# A helical minibinder against an archaeal Holliday junction resolvase

Target, the Holliday junction resolvase of a Candidatus Bathyarchaeota archaeon: MVREVDKDEIRRWRKRGFYSENALVKLLTKNGYHAVRIPVSNPSLSPLPDVIARKDKHIYAFEVKNASYYAYFPKQQIEKLFRFLDELVPIEKQYKHPITAAHLGKRWIFKEITWADWEKNKIAEKVRILKRDRGNFDLIKGS

Starting binder, 64 residues: MEDDEDEELRRAMDRLKKILKDALERRNSNGDPEEIRRVFEIIDKYLEEIKKEYERERKRRRKQ

The two are predicted to dock like this:
């Protein structure tokens, strides 16, 4: 049986904006990932991603946004993902996945940013995810 | 109240260390075990410093 989250815990998460991050960890865990949320109050000062997960030998680092209609990920937040994976995960780039995760209403939309784009400085000043986007990363497949 | 948050951070850092260690070991299953251990010791030390900085920041916020 899945543990139901009590009502006061959900209110606390929403008040602090942590609900989507915790929901992502639960979704990842259900799909065979070993995942963790880093519980910090000021993400802009954090050198670590919002959520980090492993499946087999693949590492996934997520920046998470919760919004009604669209999400923006500033380049600085995307750079944080790459720095984390480059500096603290000394494995081949094909096994390291920087992902922007937008929780828009009831939908999750995931966009993985490629190492090629990072290395060629082709990352936009912000990554935009709209409700109508399909994304390019399937959490079930891990690709 | 704030003890819950410190415990949450501790558990999160423990899980993060396990996640990174497991990934490193799987990547280098045929690698030199001593090199793998030394790399993780560096990572572990770095993550402990990050954890301490988060705890210091949390204490500053409480005083405000």
């Amino acid at each position: 049986m899945v543990r139901e989250v009590d009502k006061d815990e959900i209110r606390r998460w929403r008040k602090r904006g942590f609900y989507s991050e915790n929901a992502l960890v639960k979704l990842l865990t259900k799909n065979g990932y070993h995942a963790v949320r880093i519980p910090v109050s000021n993400p802009s000062l954090s050198p670590l991603p919002d959520v980090i997960a492993r499946k087999d030998k693949h590492i996934y680092a997520f920046e998470v946004k919760n919004a009604s209609y669209y999400a923006y990920f500033p380049k600085q937040q995307i750079e944080k993902l790459f720095r984390f994976l480059d500096e603290l995960v000394p494995i081949e780039k094909q096994y390291k996945h920087p992902i922007t995760a937008a929780h828009l209403g009831k939908r999750w939309i995931f966009k993985e940013i490629t190492w090629a784009d990072w290395e060629k400085n082709k990352i936009a000043e912000k990554v935009r995810i709209l409700k109508r986007d399909r994304g390019n990363f399937d959490l079930i497949k891990g690709s | 109240m704030e003890d819950d948050e410190d415990e949450e951070l501790r558990r999160a850092m423990d899980r993060l260390k396990k996640i990174l260690k497991d990934a490193l070991e799987r990547r280098n299953s045929n690698g030199d075990p001593e090199e793998i251990r030394r790399v993780f010791e560096i990572i572990d030390k770095y993550l402990e410093e990050i954890k301490k900085e988060y705890e210091r920041e949390r204490k500053r916020r409480r005083k405000q």

The site combines strand residues of the target (His34 to Ile38, Ile52 to Arg54, Ile59) with flanking loops and helical Leu88. The binder's first helix lies across the strands, while its second runs past target Pro90, Leu88 and Pro47. All structures and outcomes here are computed, and none is backed by experiment. Each variant is compared with the baseline, the best design up to that point.

## Ile50Val

Ile50Val is inferior to the starting design by the score. Both side chains, in the second helix, touch target Pro47 and Leu48. Valine is one carbon shorter, so it probably fills this nonpolar patch less well.

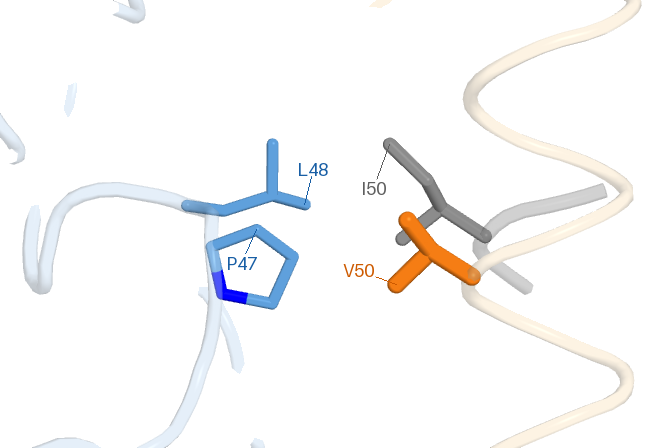
Ile50Val beside target Pro47 and Leu48, with the old side chain gray, the new one orange and target residues blue. Dashes in these pictures mark polar contacts in a single prediction; the text follows the consensus of the predictions, so the two can differ.

## Leu9Val/Tyr54Phe

This pair comes out far behind in the prediction, with no reliable docking arrangement. In the baseline, Leu9 rests on target Pro39, while Tyr54 covers target Val40 and Pro47 and hydrogen-bonds to Ser46. Either the shorter side chain or the missing hydroxyl could be responsible.

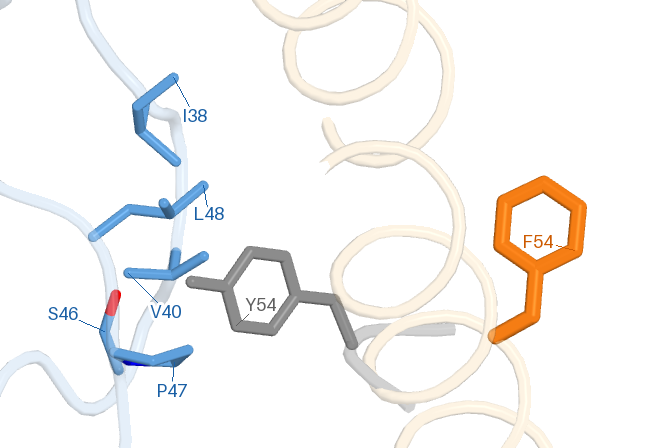
Tyr54Phe, laid onto the earlier pose, with target Val40, Ser46 and Pro47.

## Arg26Glu/Ile42Leu

By the score, Arg26Glu/Ile42Leu is far superior, and it becomes the baseline. Arg26, in the first helix, sits close to the equally positive target Arg54, whereas Glu26 lies against target Lys57. Leu42 reaches target Leu88, which Ile42 does not steadily touch, and binder Leu20 joins it there. Relieved repulsion and added hydrophobic contact are both plausible causes.

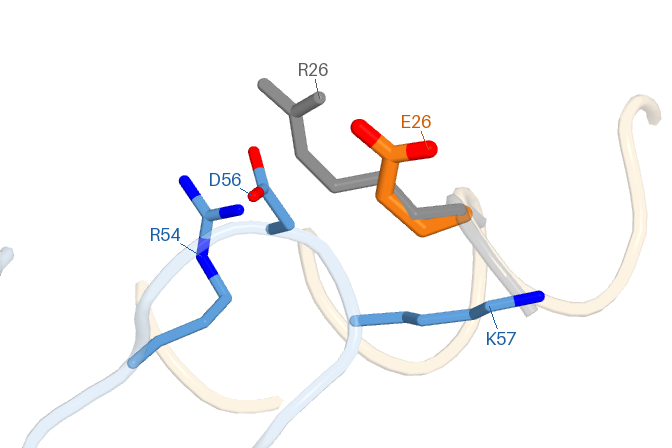
Arg26Glu with target Arg54, Asp56 and Lys57.

## Leu16Met/Glu49Gly

The prediction puts this variant far behind, and its placement is uncertain. Baseline Leu16 sits on target Ile52, while Glu49 has no lasting target contact. Glycine may destabilize the second helix, but its effect cannot be separated from the methionine's.

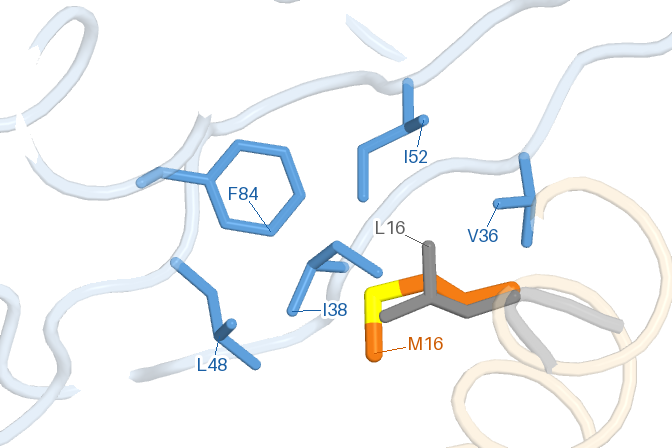
Leu16Met among target Val36, Ile38, Leu48, Ile52 and Phe84.

## Met13Val/Leu16Met

Met13Val/Leu16Met is far inferior by the score. Val13 loses the contacts Met13 makes with target Ile38 and Leu48. Met16 reaches both, in addition to target Ile52, but binder Leu20 leaves target Leu88. One long side chain apparently does not make up for shortening its neighbor.

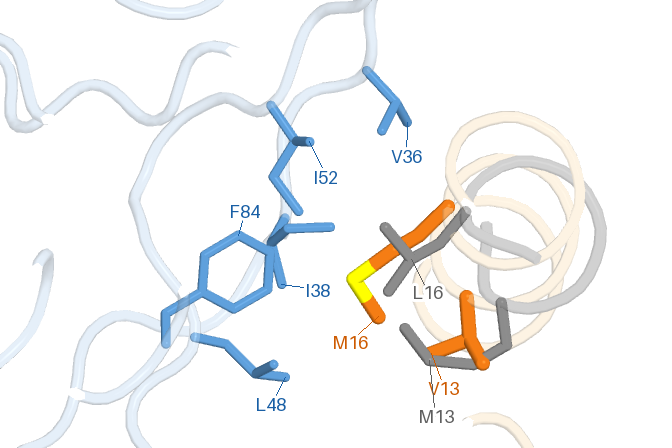
Leu16Met and Met13Val near target Ile38, Leu48 and Ile52.

## Tyr46Lys

Tyr46Lys comes out ahead in the prediction and is carried forward. The tyrosine, midway along the second helix, touches target Ser46, Pro47, Leu48 and Leu88 and hydrogen-bonds to Glu87. Lysine keeps only Leu88, yet binder Ile43 gains target Pro90, and binder Ile50 gains target Pro47 and Leu48. Despite some losses elsewhere, a flexible side chain may let this helix seat better than a ring does.

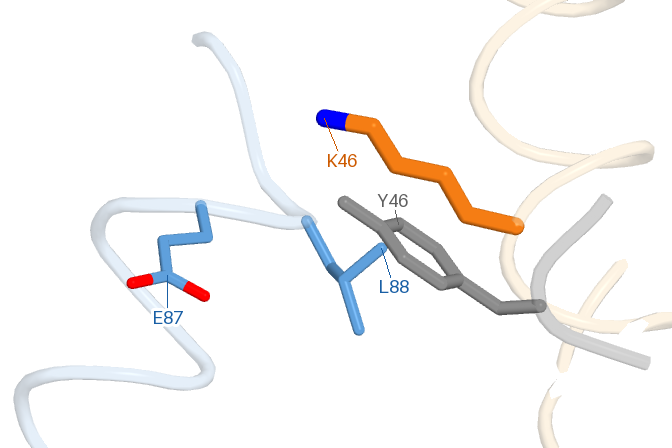
Tyr46Lys with target Glu87 and Leu88, the old binder laid onto the new pose.

## Leu47Ala/Arg61Glu

This variant falls far behind in the prediction. Ala47 gives up the leucine's contact with target Leu88, and neither residue at 61 steadily touches the target. Binder Lys46 gains a salt bridge to target Glu87, but binder Ile43 loses target Pro90 and Tyr54 loses target Ser46. The contacts do not single out either change.

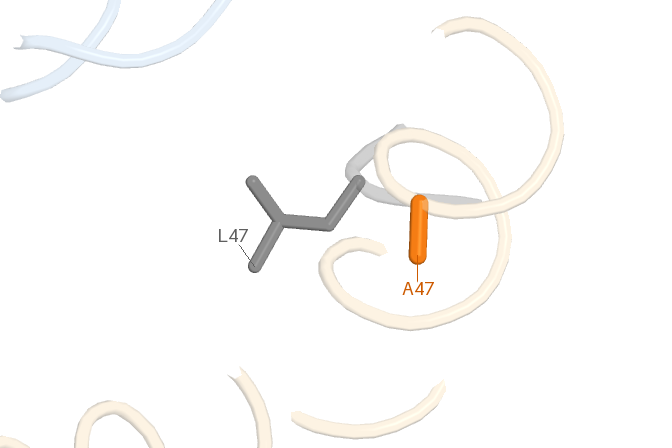
Leu47Ala, the old binder laid onto the new pose, with no target residue close enough to draw.

## Leu16Met/Arg27Ala

These changes leave the design about level by the score, so the baseline stands. Leu16 touches target Val36 and Ile52, while Met16 trades Val36 for Ile38, Leu48 and Phe84. Ala27 keeps target Ile91 but drops Tyr95 and the salt bridge to Glu92. Methionine can evidently fit at 16, which casts suspicion on its earlier partners, although effects could be cancelling here.

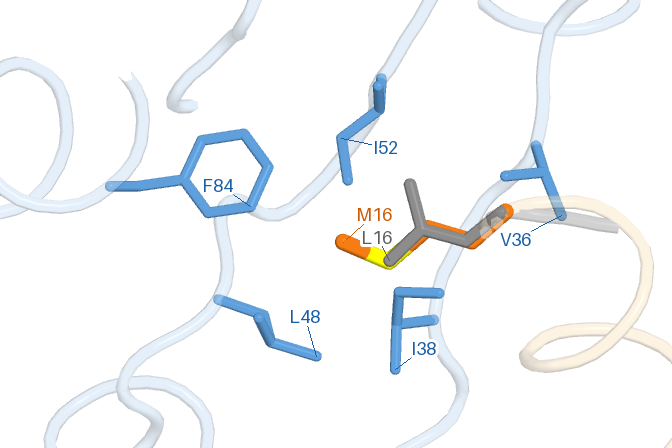
Leu16Met with target Val36, Ile38, Leu48, Ile52 and Phe84.

## Asp22Gly/Glu26Gln

The prediction shows a near tie, and the baseline is kept. Gly22 loses the aspartate's salt bridge to target Arg54, though the backbone of binder Ile19 now hydrogen-bonds to that arginine. Gln26 touches target Asp56 as well as Lys57. Neither negative charge seems essential.

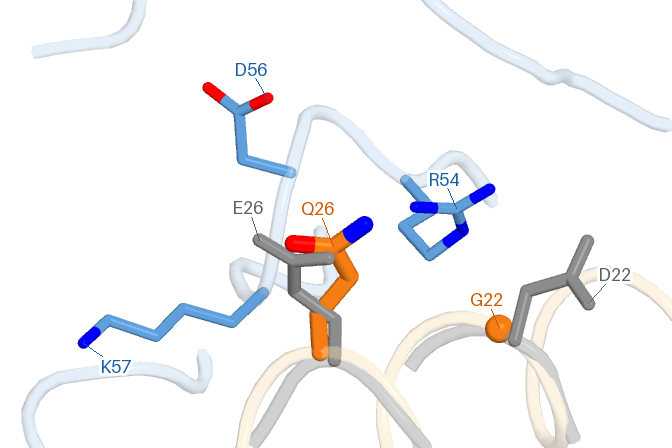
Glu26Gln and Asp22Gly beside target Arg54, Asp56 and Lys57.

## Leu16Ala/Lys46Tyr

By the score this pair is far inferior. The pose shifts, and Ala16 only grazes target Val36, Ile38 and Ile52. Tyr46 recovers its old contacts, while binder Ile43 and Ile50 lose those they gained with lysine. Tyrosine is already the less favored residue at 46, and a gap at 16 probably adds to the cost.

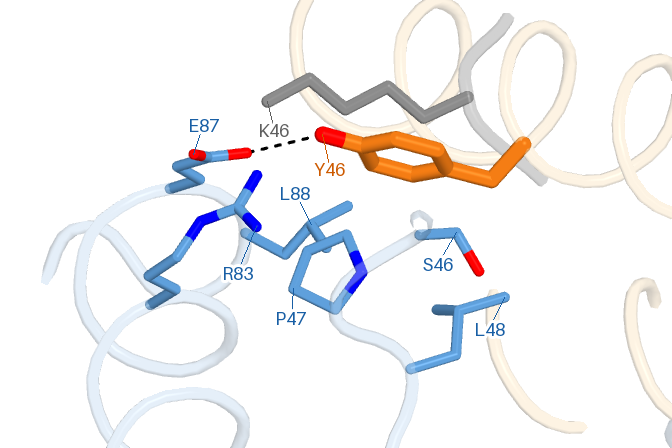
Lys46Tyr with target Pro47, Leu48, Glu87 and Leu88, the old binder laid onto the new pose.

## Leu16Glu

Leu16Glu alone lands far behind in the prediction, without a dependable pose. It puts a carboxylate where leucine meets target Val36 and Ile52. Burying a charge against these nonpolar strand residues is the likely problem.

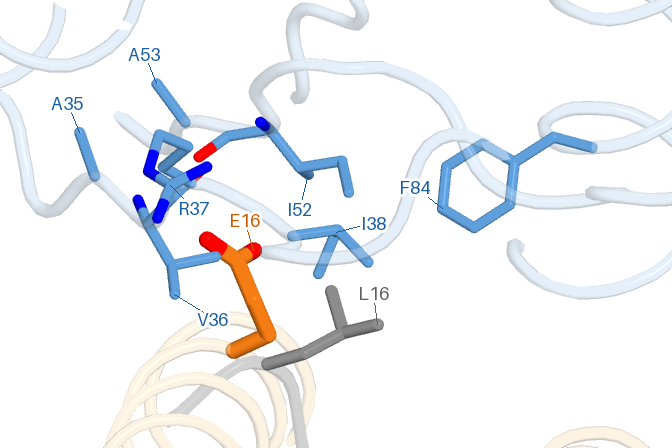
Leu16Glu, laid onto the earlier pose, near target Val36, Ile38 and Ile52.

## Glu8Asn/Arg27Asp

Glu8Asn/Arg27Asp is roughly even by the score and is not adopted. Asn8 loses the salt bridge to target Arg37 and only brushes Pro39. Asp27 loses the bridge to target Glu92 but retains Ile91. These ion pairs at opposite ends of the first helix may contribute little because water competes for them.

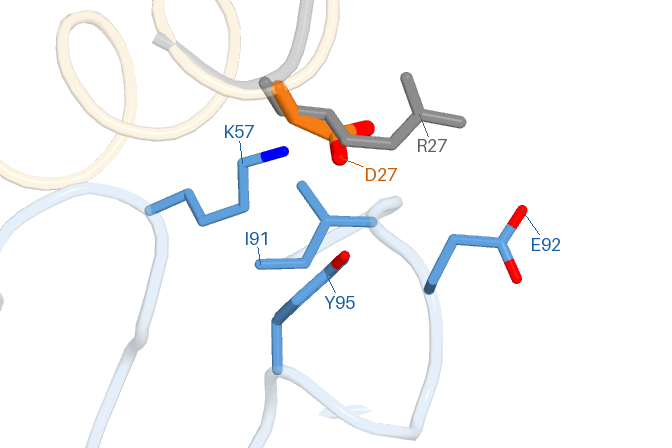
Arg27Asp with target Lys57, Ile91, Glu92 and Tyr95.

## Glu8Lys/Lys46Phe

Here the variant is far inferior by the score, and no convincing complex emerges. Lys8 places a positive charge where glutamate pairs with target Arg37, and Phe46 returns a ring to the spot beside target Leu88. Repulsion or crowding could each explain the result.

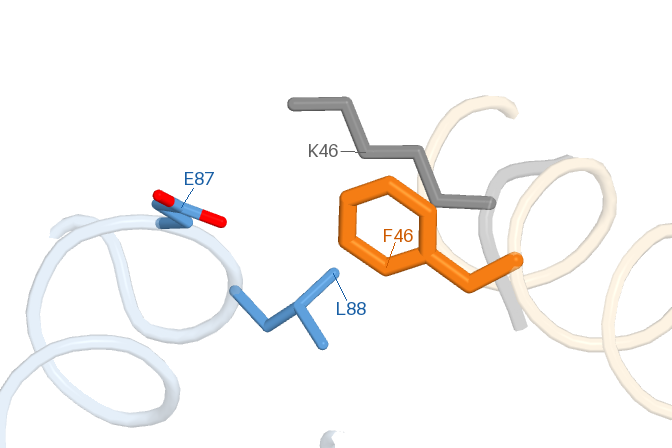
Lys46Phe, laid onto the earlier pose, with target Glu87 and Leu88.

## Arg15Thr

Arg15Thr makes little difference in the prediction, so Arg15 stays. Threonine keeps the arginine's contact with target Val36 and adds His34. This first-helix position appears to need neither length nor charge.

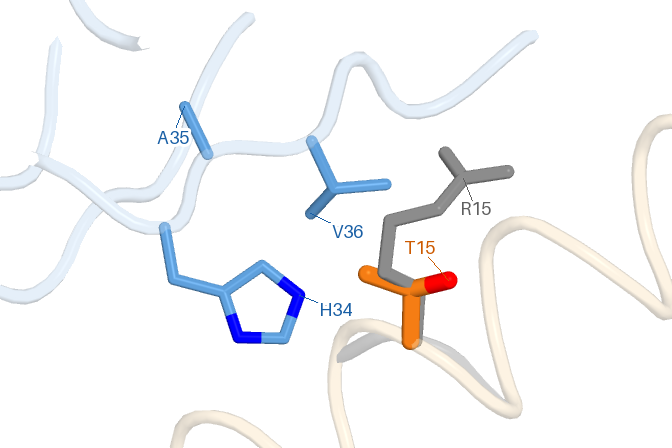
Arg15Thr over target His34, Ala35 and Val36.

## Arg27Ala/Leu47Ala

Arg27Ala/Leu47Ala is superior by the score and becomes the baseline. Ala27 keeps only target Ile91, and Ala47 leaves target Leu88. Meanwhile binder Met13 gains target Ile38, and binder Leu20 gains target Ile59 and Val89, although the second helix sheds some contacts. Less bulk may let the first helix settle closer, but neither change is tested alone. The result also suggests that Leu47Ala by itself does not account for the earlier drop with Arg61Glu.

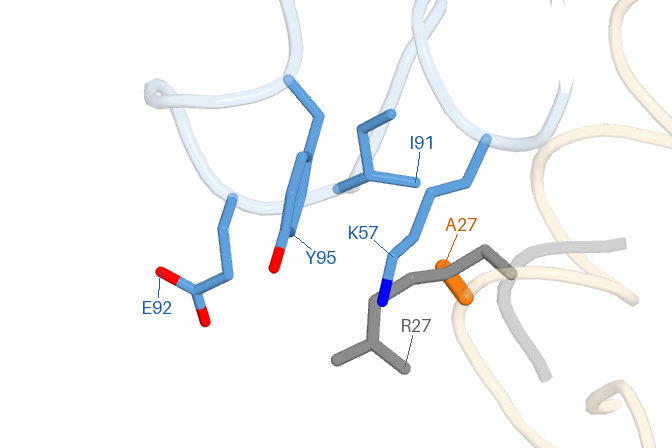
Arg27Ala with target Lys57, Ile91, Glu92 and Tyr95.

## Tyr54Leu/Lys63Ala

This pair finishes about level in the prediction and is not retained. Tyr54 now hydrogen-bonds to the backbone of target Pro39 and touches Val40 and Ser41, whereas Leu54 just skims Ser41. Position 63 has no stable contact either way. The tyrosine seems dispensable in this baseline.

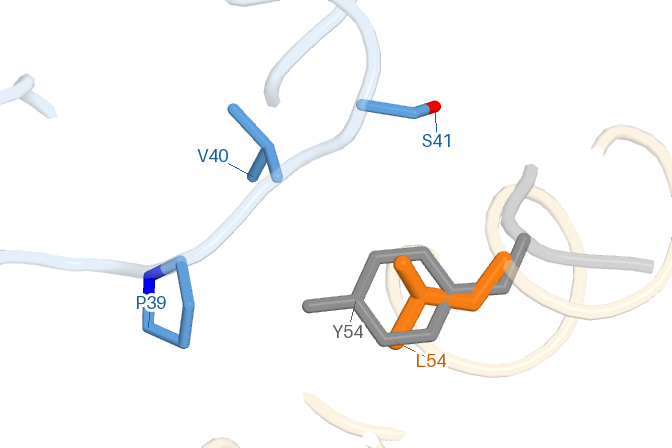
Tyr54Leu near target Pro39, Val40 and Ser41.

## Arg15Thr/Asp32Ser

By the score, Arg15Thr/Asp32Ser is essentially unchanged, and the baseline holds. Thr15 again adds target His34, as does binder Lys18, while binder Leu16 loses target Val36. Residue 32, in the binder's connecting loop, makes no steady contact before or after.

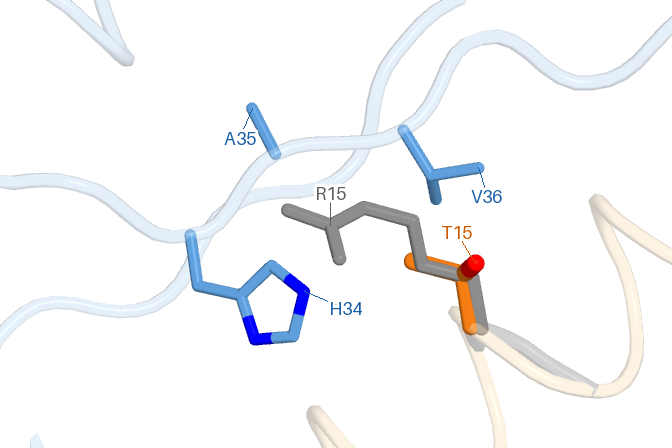
Arg15Thr with target His34, Ala35 and Val36.

## The resulting design

The best design carries Arg26Glu/Arg27Ala/Ile42Leu/Tyr46Lys/Leu47Ala. It comes out far ahead of the start in the prediction, with a confidently modelled interface.

Final binder: MEDDEDEELRRAMDRLKKILKDALEEANSNGDPEEIRRVFELIDKKAEEIKKEYERERKRRRKQ

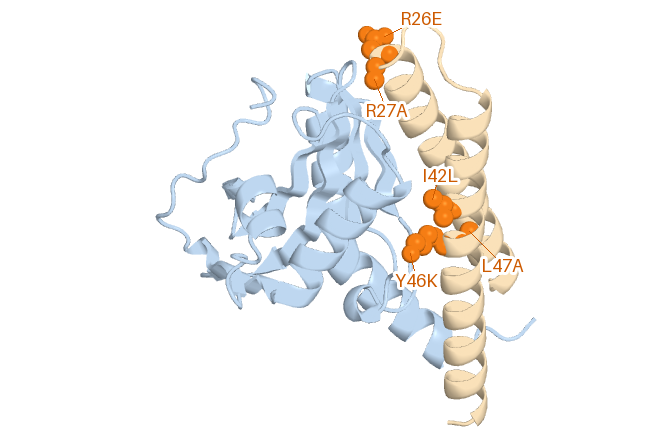
The final complex, target pale blue and binder pale orange, with side chains that differ from the start as orange spheres.

## What this target wants from a binder

The predictions favor a hydrophobic face on the first helix, with Met13, Leu16, Ile19 and Leu20 covering target Val36, Ile38, Leu48, Ile52, Ile59 and Val89. Position 16 is best kept large and nonpolar: methionine can be tolerated, glutamate is strongly disfavored, and alanine probably is too. On the second helix, they favor isoleucine over valine at 50, against target Pro47, and lysine over tyrosine at 46, beside target Leu88.

Two further preferences come only as pairs: Glu26 with Leu42, and alanines at 27 and 47. Glutamine also appears acceptable at 26, so avoiding a positive charge near target Arg54 may matter more than supplying a negative one. Lysine at 8 and glycine at 49 warrant caution, though neither is isolated. The salt bridges from binder positions 8, 22 and 27 look expendable, and predicted binding seems to rest mainly on well-fitted nonpolar contact.